A glycine, with no side chain to shield its backbone, lies in a strand of the site studied here on protein ApaG from Bdellovibrionota. Its partner is a 64-residue minibinder. All structures and effects below come from computer prediction rather than measurement.

Target: MTAQKDKQLDTCEEERRIPSYSETTNGIKVSVYPEYLEEQSDPFNSIFSFSYTVWIENQGSESVQLLGRHWLVCSGGEDFTEVKGEGVVGEQPIIGPGEHFNYSSGASIKDPVGSMYGSYTLIDSGGEIFEVEIPEFDLISNTMIH

Starting binder: GKRLSHLLVKSKGFEFAFPVDFEGMELDLDKISEEELEEMIEEADEELRPYLKVALRFKRAFSQ

Predicted complex (target, then binder):
């Protein structure tokens, strides 16, 4: 019992290079992998920049189309920013059954730590509009070591 | 907490949001040259300038 706990974690740790933040809504799985961008940050001016890679997998039996995004970006100082708009990175991809779409985008925060969450707006093949969850993920910079 | 505006920096296949205390805006890196962005940095007020400097780092990194 004790050894299984430790050895299972070792296996899971190799798999944790895949984003550990995921949520599934109506058969649409959203996974997020954040990364601190040291070269695009400016801690002196309170700019802590991050990229995030998003994987959107259609586990259902019908095609869906991504119409819009809604992000909330929260700084550790309790300030927040809301970003809402059509598509992602200039696209409104159609994601077929068993297919996925991935992209990278980013945001900055005014503190060395913060978080993000949100939703996507999709439409199915029957014309039904629905939202899927973007899991909340942490934004943690490494600049505190400087 | 306080709700902030944002500066949305855009390029082909890329979007980046900066939280700002001033009026929000969009900046399309595909529609300005590095020289034009450098001129914007020189003319910017102190609140905007650091964000434009970071945007220039993005533009230069993607021009490789």

That glycine is the target's Gly106, which pairs with the binder's second strand. Each mutant changes the best design so far, initially the starting binder.

Problem: Is affinity predicted to fall with tyrosine in place of Phe18, in the second strand?

Solution: Yes, it falls. Phe18 rests against the target's Ile47 and Ser108, and the mutant cannot be placed reliably. The added hydroxyl may suit this partly nonpolar spot poorly.

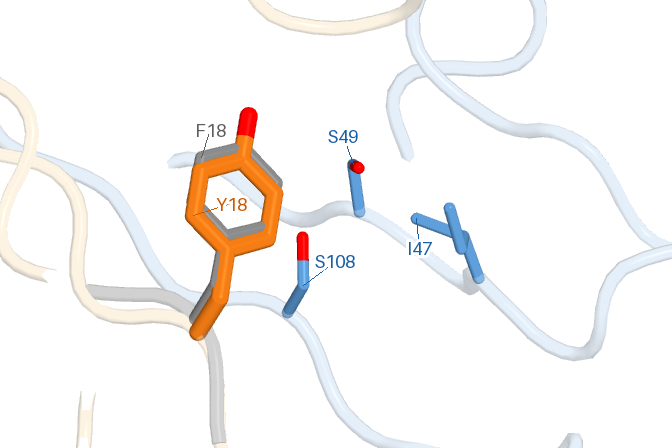
Tyrosine in place of Phe18 near target Ile47, Ser49 and Ser108, with the old side chain gray, the new orange and the target blue. The close-ups each come from a single predicted structure, whose polar contacts are dashed; the text follows the consensus of the predictions, so the two can differ.

Problem: How do serine in place of loop residue Asp21 and lysine in place of Phe58, in the second helix, alter predicted recognition?

Solution: It worsens greatly, leaving the binder's position uncertain. Asp21 forms a salt bridge with the target's Lys110, and Phe58 lies against its Leu37 and Gln40. Losing either the charge or the ring could be responsible.

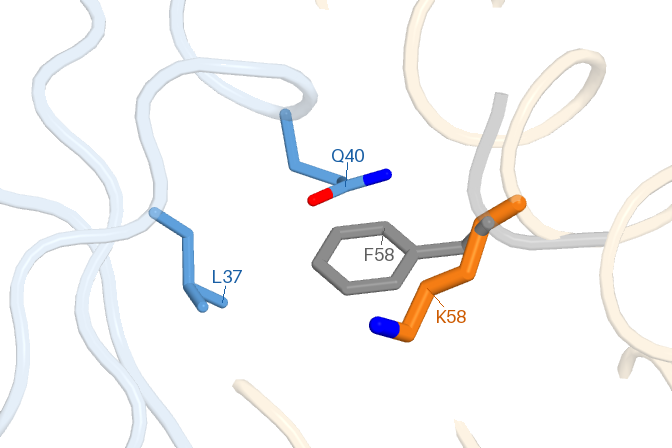
Lysine in place of Phe58 near target Leu37 and Gln40, overlaid on the earlier pose.

Problem: True or false: tyrosine in place of His6, in the first strand, with glutamine in place of Asp21, favors modelled binding.

Solution: False; the pair disfavors it and yields no dependable pose. His6 touches the target's Thr81 and Val83 and hydrogen-bonds to its Glu82 backbone. Tyrosine may be too long there, while neutral glutamine cannot form a salt bridge.

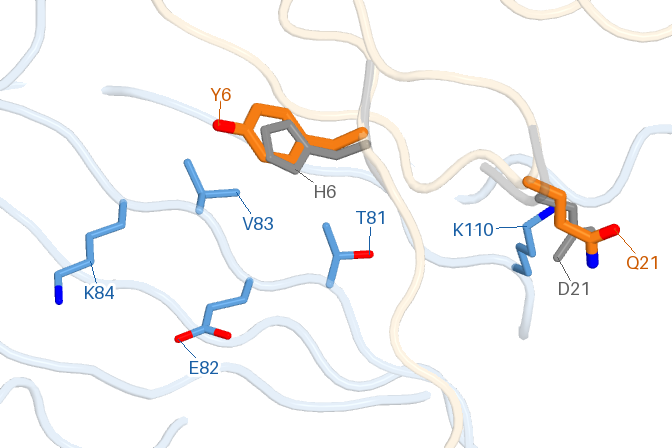
Tyrosine in place of His6 and glutamine in place of Asp21, with target Thr81, Glu82, Val83 and Lys110.

Problem: Is predicted affinity lost with leucine in place of Lys2, in the opening loop, and asparagine in place of Ala17, in the second strand?

Solution: No, it stays about level, and the starting binder is retained. Leu2 gives up backbone bonds to the target's Asp79 and Phe80. Asn17 keeps those to its Gly106 and Ser108, plausibly because they need no particular side chain.

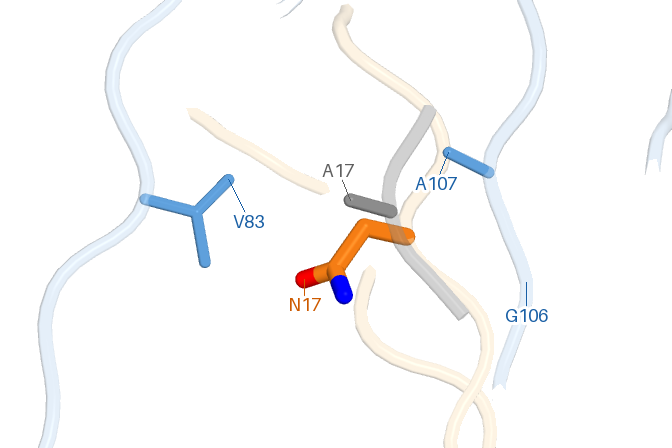
Asparagine in place of Ala17 near target Val83, Gly106 and Ala107.

Problem: What does serine in place of Lys2 do to modelled recognition?

Solution: Recognition worsens, and no clear pose emerges. Lys2 bonds through its backbone, and the leucine-bearing mutant holds level without those bonds, so the contacts leave this unexplained.

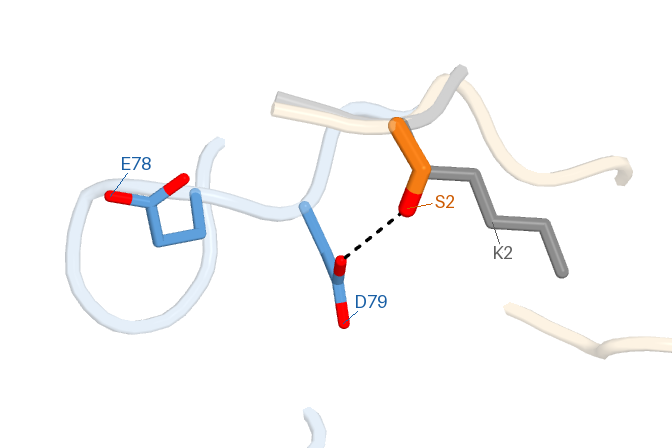
Serine in place of Lys2 near target Glu78 and Asp79.

Problem: True or false: predicted binding benefits from asparagine in place of Leu4, in the opening loop, with leucine in place of Phe14, in the second strand.

Solution: False; it suffers, and placement becomes unreliable. Leu4 nestles against the target's Asp79 and Lys110 and pairs backbones with its Phe80, while Phe14 grazes its Val89. Both changes remove nonpolar surface, and either may matter.

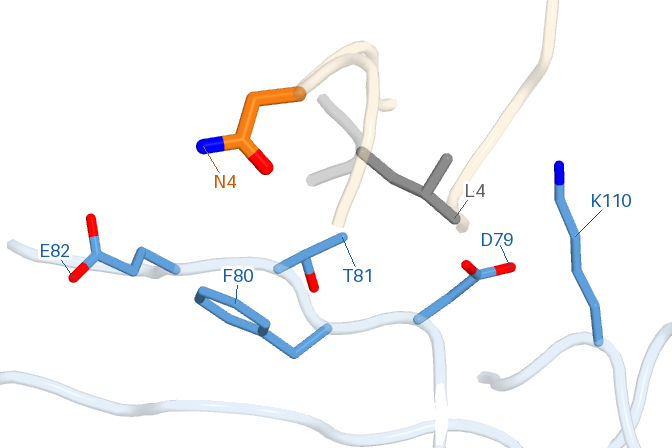
Asparagine in place of Leu4 near target Asp79, Phe80 and Lys110.

Problem: Does tyrosine in place of Ser5, in the first strand, cost predicted affinity?

Solution: No, it brings a large gain, and this becomes the best design so far. Ser5 only brushes the target's Thr81, and Tyr5 makes no lasting contact, so the benefit seems indirect. The binder's His6 gains a hydrogen bond to that threonine and its Pro19 settles against target Phe80 and Thr81, although Lys2's backbone bonds and Arg3's salt bridge disappear.

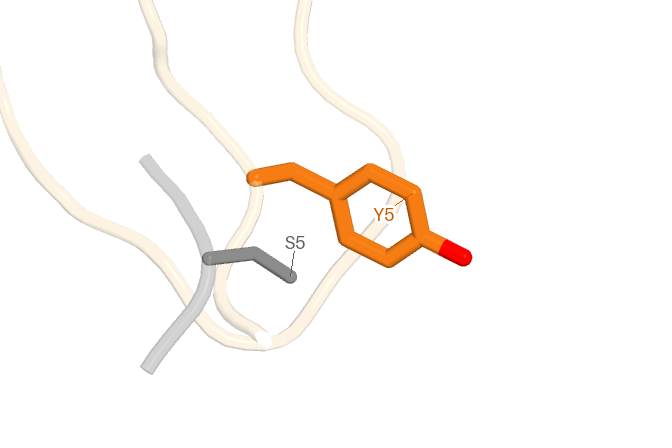
Tyrosine in place of Ser5, with no target residue near enough to draw.

Problem: How does lysine in place of Arg57, in the second helix, affect predicted recognition?

Solution: It worsens sharply. Arg57 hydrogen-bonds to the target's Glu39 backbone, whereas Lys57 merely leans on its Gln40. The binder's His6 also loses its bond to target Thr81, so the cost may reflect a wider rearrangement.

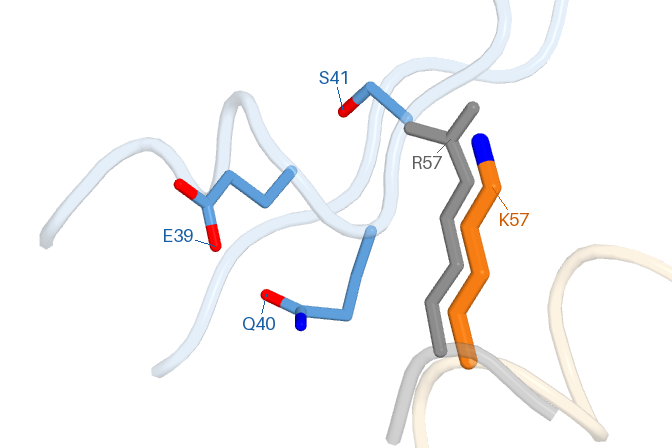
Lysine in place of Arg57 near target Glu39, Gln40 and Ser41.

Problem: True or false: lysine in place of Glu38, in the first helix, with methionine in place of Phe58, favors computed binding.

Solution: False; it is strongly disfavored. Binder position 38 has no persistent contact either way. Met58 still meets the target's Gln40 but loses its Leu37, suggesting that the ring covers this patch better, though the charge reversal could contribute.

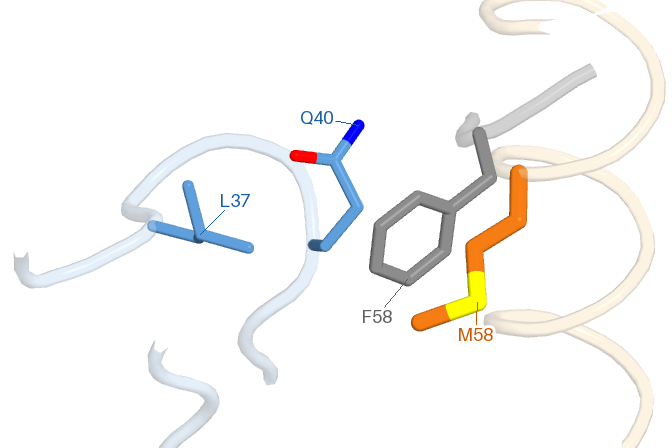
Methionine in place of Phe58 near target Leu37 and Gln40.

Problem: Is affinity expected to drop with tyrosine in place of Phe16, in the second strand, and serine in place of Ala61, in the second helix?

Solution: Yes, steeply, and the pose becomes doubtful. Phe16 lies over the target's Ser49, Gly106, Ala107 and Ser108, while Ala61 just skims its Gln40. A longer side chain at 16 may not fit, but neither change is tested alone.

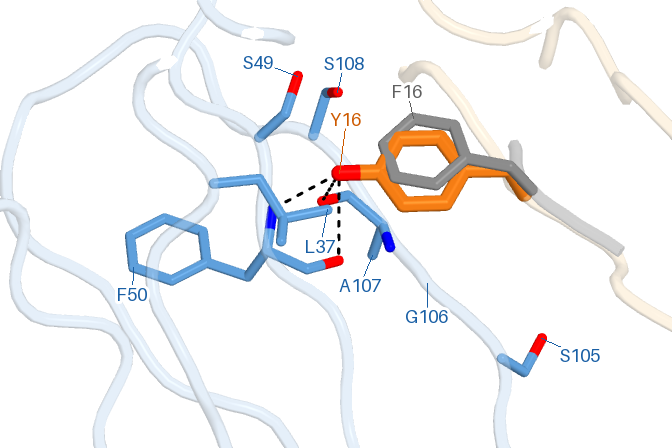
Tyrosine in place of Phe16 near target Ser49, Gly106, Ala107 and Ser108.

Problem: How does modelled recognition respond to lysine in place of Leu4?

Solution: It deteriorates badly, with no trustworthy placement. Leu4 now rests on the target's Phe80, and a charged side chain is probably a poorer partner for that ring.

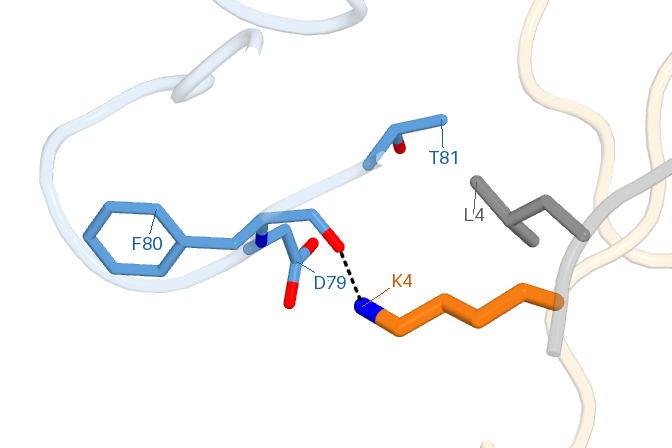
Lysine in place of Leu4 near target Asp79, Phe80 and Thr81.

Problem: True or false: glutamine in place of Phe14 favors predicted binding.

Solution: False; it is heavily disfavored, and the binder finds no convincing position. Phe14 now covers the target's Ser104 and Ser105. A broad ring may lie on that strand better than a flexible amide.

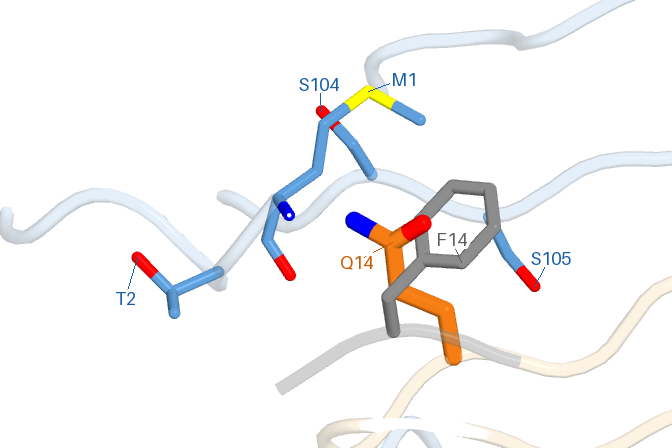
Glutamine in place of Phe14 near target Ser104 and Ser105.

Problem: Do histidine in place of Phe16 and lysine in place of Arg57 lower predicted affinity?

Solution: No, it rises greatly, giving a new best design so far. His16 keeps the packing on the target's Ser49, Gly106 and Ala107, and adds hydrogen bonds to its Ser108 side chain and the backbone of Ala107 and Ser108. Lys57 touches target Gln40 and bonds to the Ser41 backbone. Since lysine alone fares badly, the compact polar ring probably drives the gain, though the changes may cooperate.

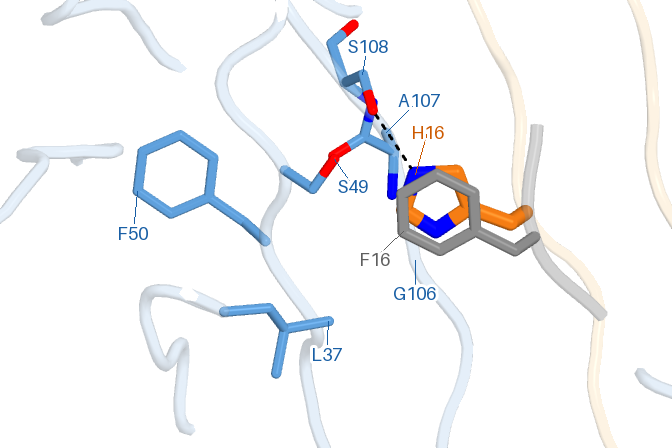
Histidine in place of Phe16 near target Ser49, Gly106, Ala107 and Ser108.

Problem: How does histidine in place of Glu15, in the second strand, alter computed recognition?

Solution: It becomes far worse. Glu15 forms a salt bridge with the target's Arg69 and backbone bonds with its Ser105 and Gly106. The binder shifts, and His15 meets target Phe101 and Asn102 instead, suggesting that the acid holds the strand in register.

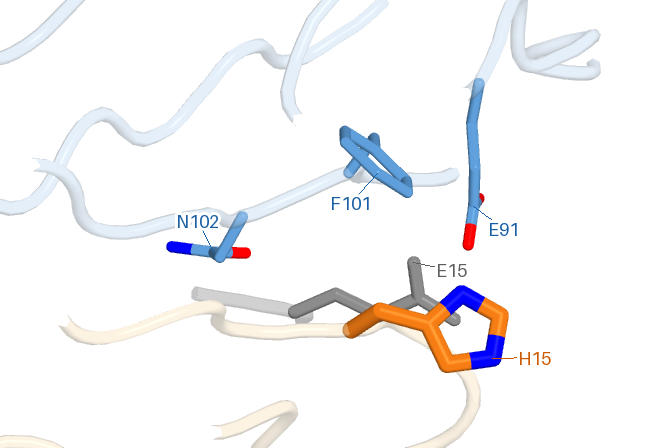
Histidine in place of Glu15 near target Glu91, Phe101 and Asn102, with the old binder overlaid on the new pose.

Problem: True or false: serine in place of Gly1 and glycine in place of Arg3, both in the opening loop, favor modelled binding.

Solution: False; they disfavor it. Binder position 1 makes only glancing contact either way. Gly3 loses arginine's packing on the target's Phe80 and salt bridge to its Glu82, and the binder's Lys2 loses its backbone pairing. The loop may be too flexible.

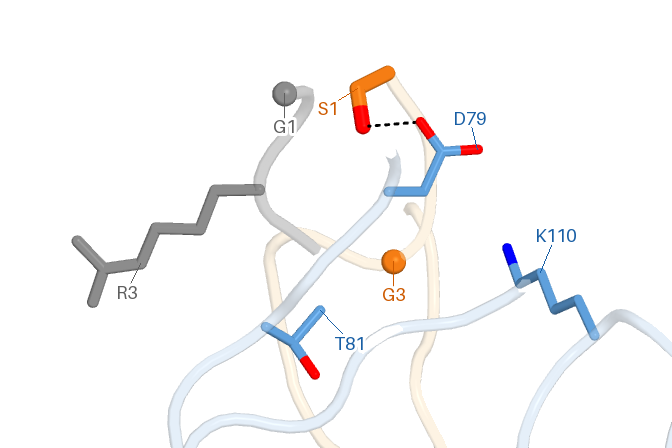
Serine in place of Gly1 and glycine in place of Arg3 near target Asp79, Thr81 and Lys110, with the old binder overlaid on the new pose.

Problem: Does predicted affinity decline with tryptophan in place of Tyr5 and glutamate in place of Val54, in the second helix?

Solution: Yes, by a wide margin. Trp5, like Tyr5, hardly reaches the target's Thr81. Val54 sits against the target's Gln40 and Ile47; Glu54 keeps only the isoleucine and approaches its Asp42. Charge repulsion is a likely cause, although tryptophan may share the blame.

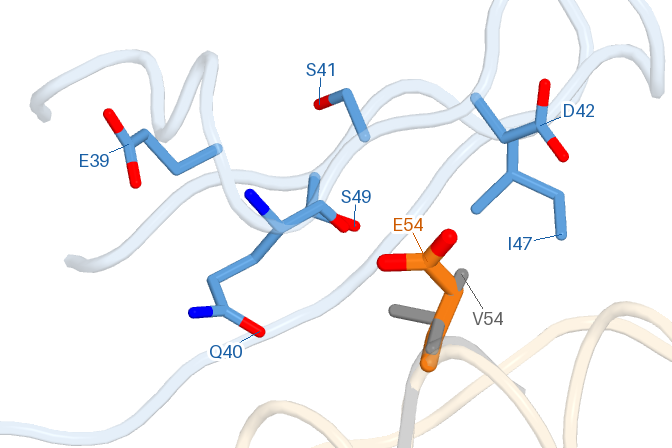
Glutamate in place of Val54 near target Gln40, Asp42 and Ile47.

The best design overall carries Tyr5, His16 and Lys57, and is predicted to bind far better than the start, with a confidently modelled interface.

Final binder: GKRLYHLLVKSKGFEHAFPVDFEGMELDLDKISEEELEEMIEEADEELRPYLKVALKFKRAFSQ

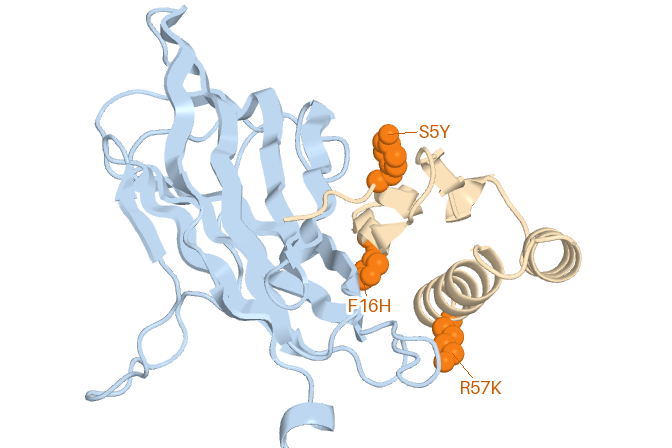
The final complex, with the target pale blue, the binder pale orange and the changed side chains as orange spheres.

The predictions favor a binder strand paired with the target's Gly106 and Ser108. Along it, they favor phenylalanine at 14 and 18, an acid at 15 facing target Arg69, and a compact, hydrogen-bonding ring at 16, seen here alongside Lys57. Near the target's Phe80 they favor nonpolar Leu4, with Tyr5 helping indirectly. Paired changes give weaker support for keeping the binder's Arg3, His6, Asp21, Val54 and Phe58.

They argue against serine at binder position 2, lysine at 4, glutamine at 14, histidine at 15, tyrosine at 18, Lys57 while Phe16 remains and, probably, an acid beside the target's Asp42.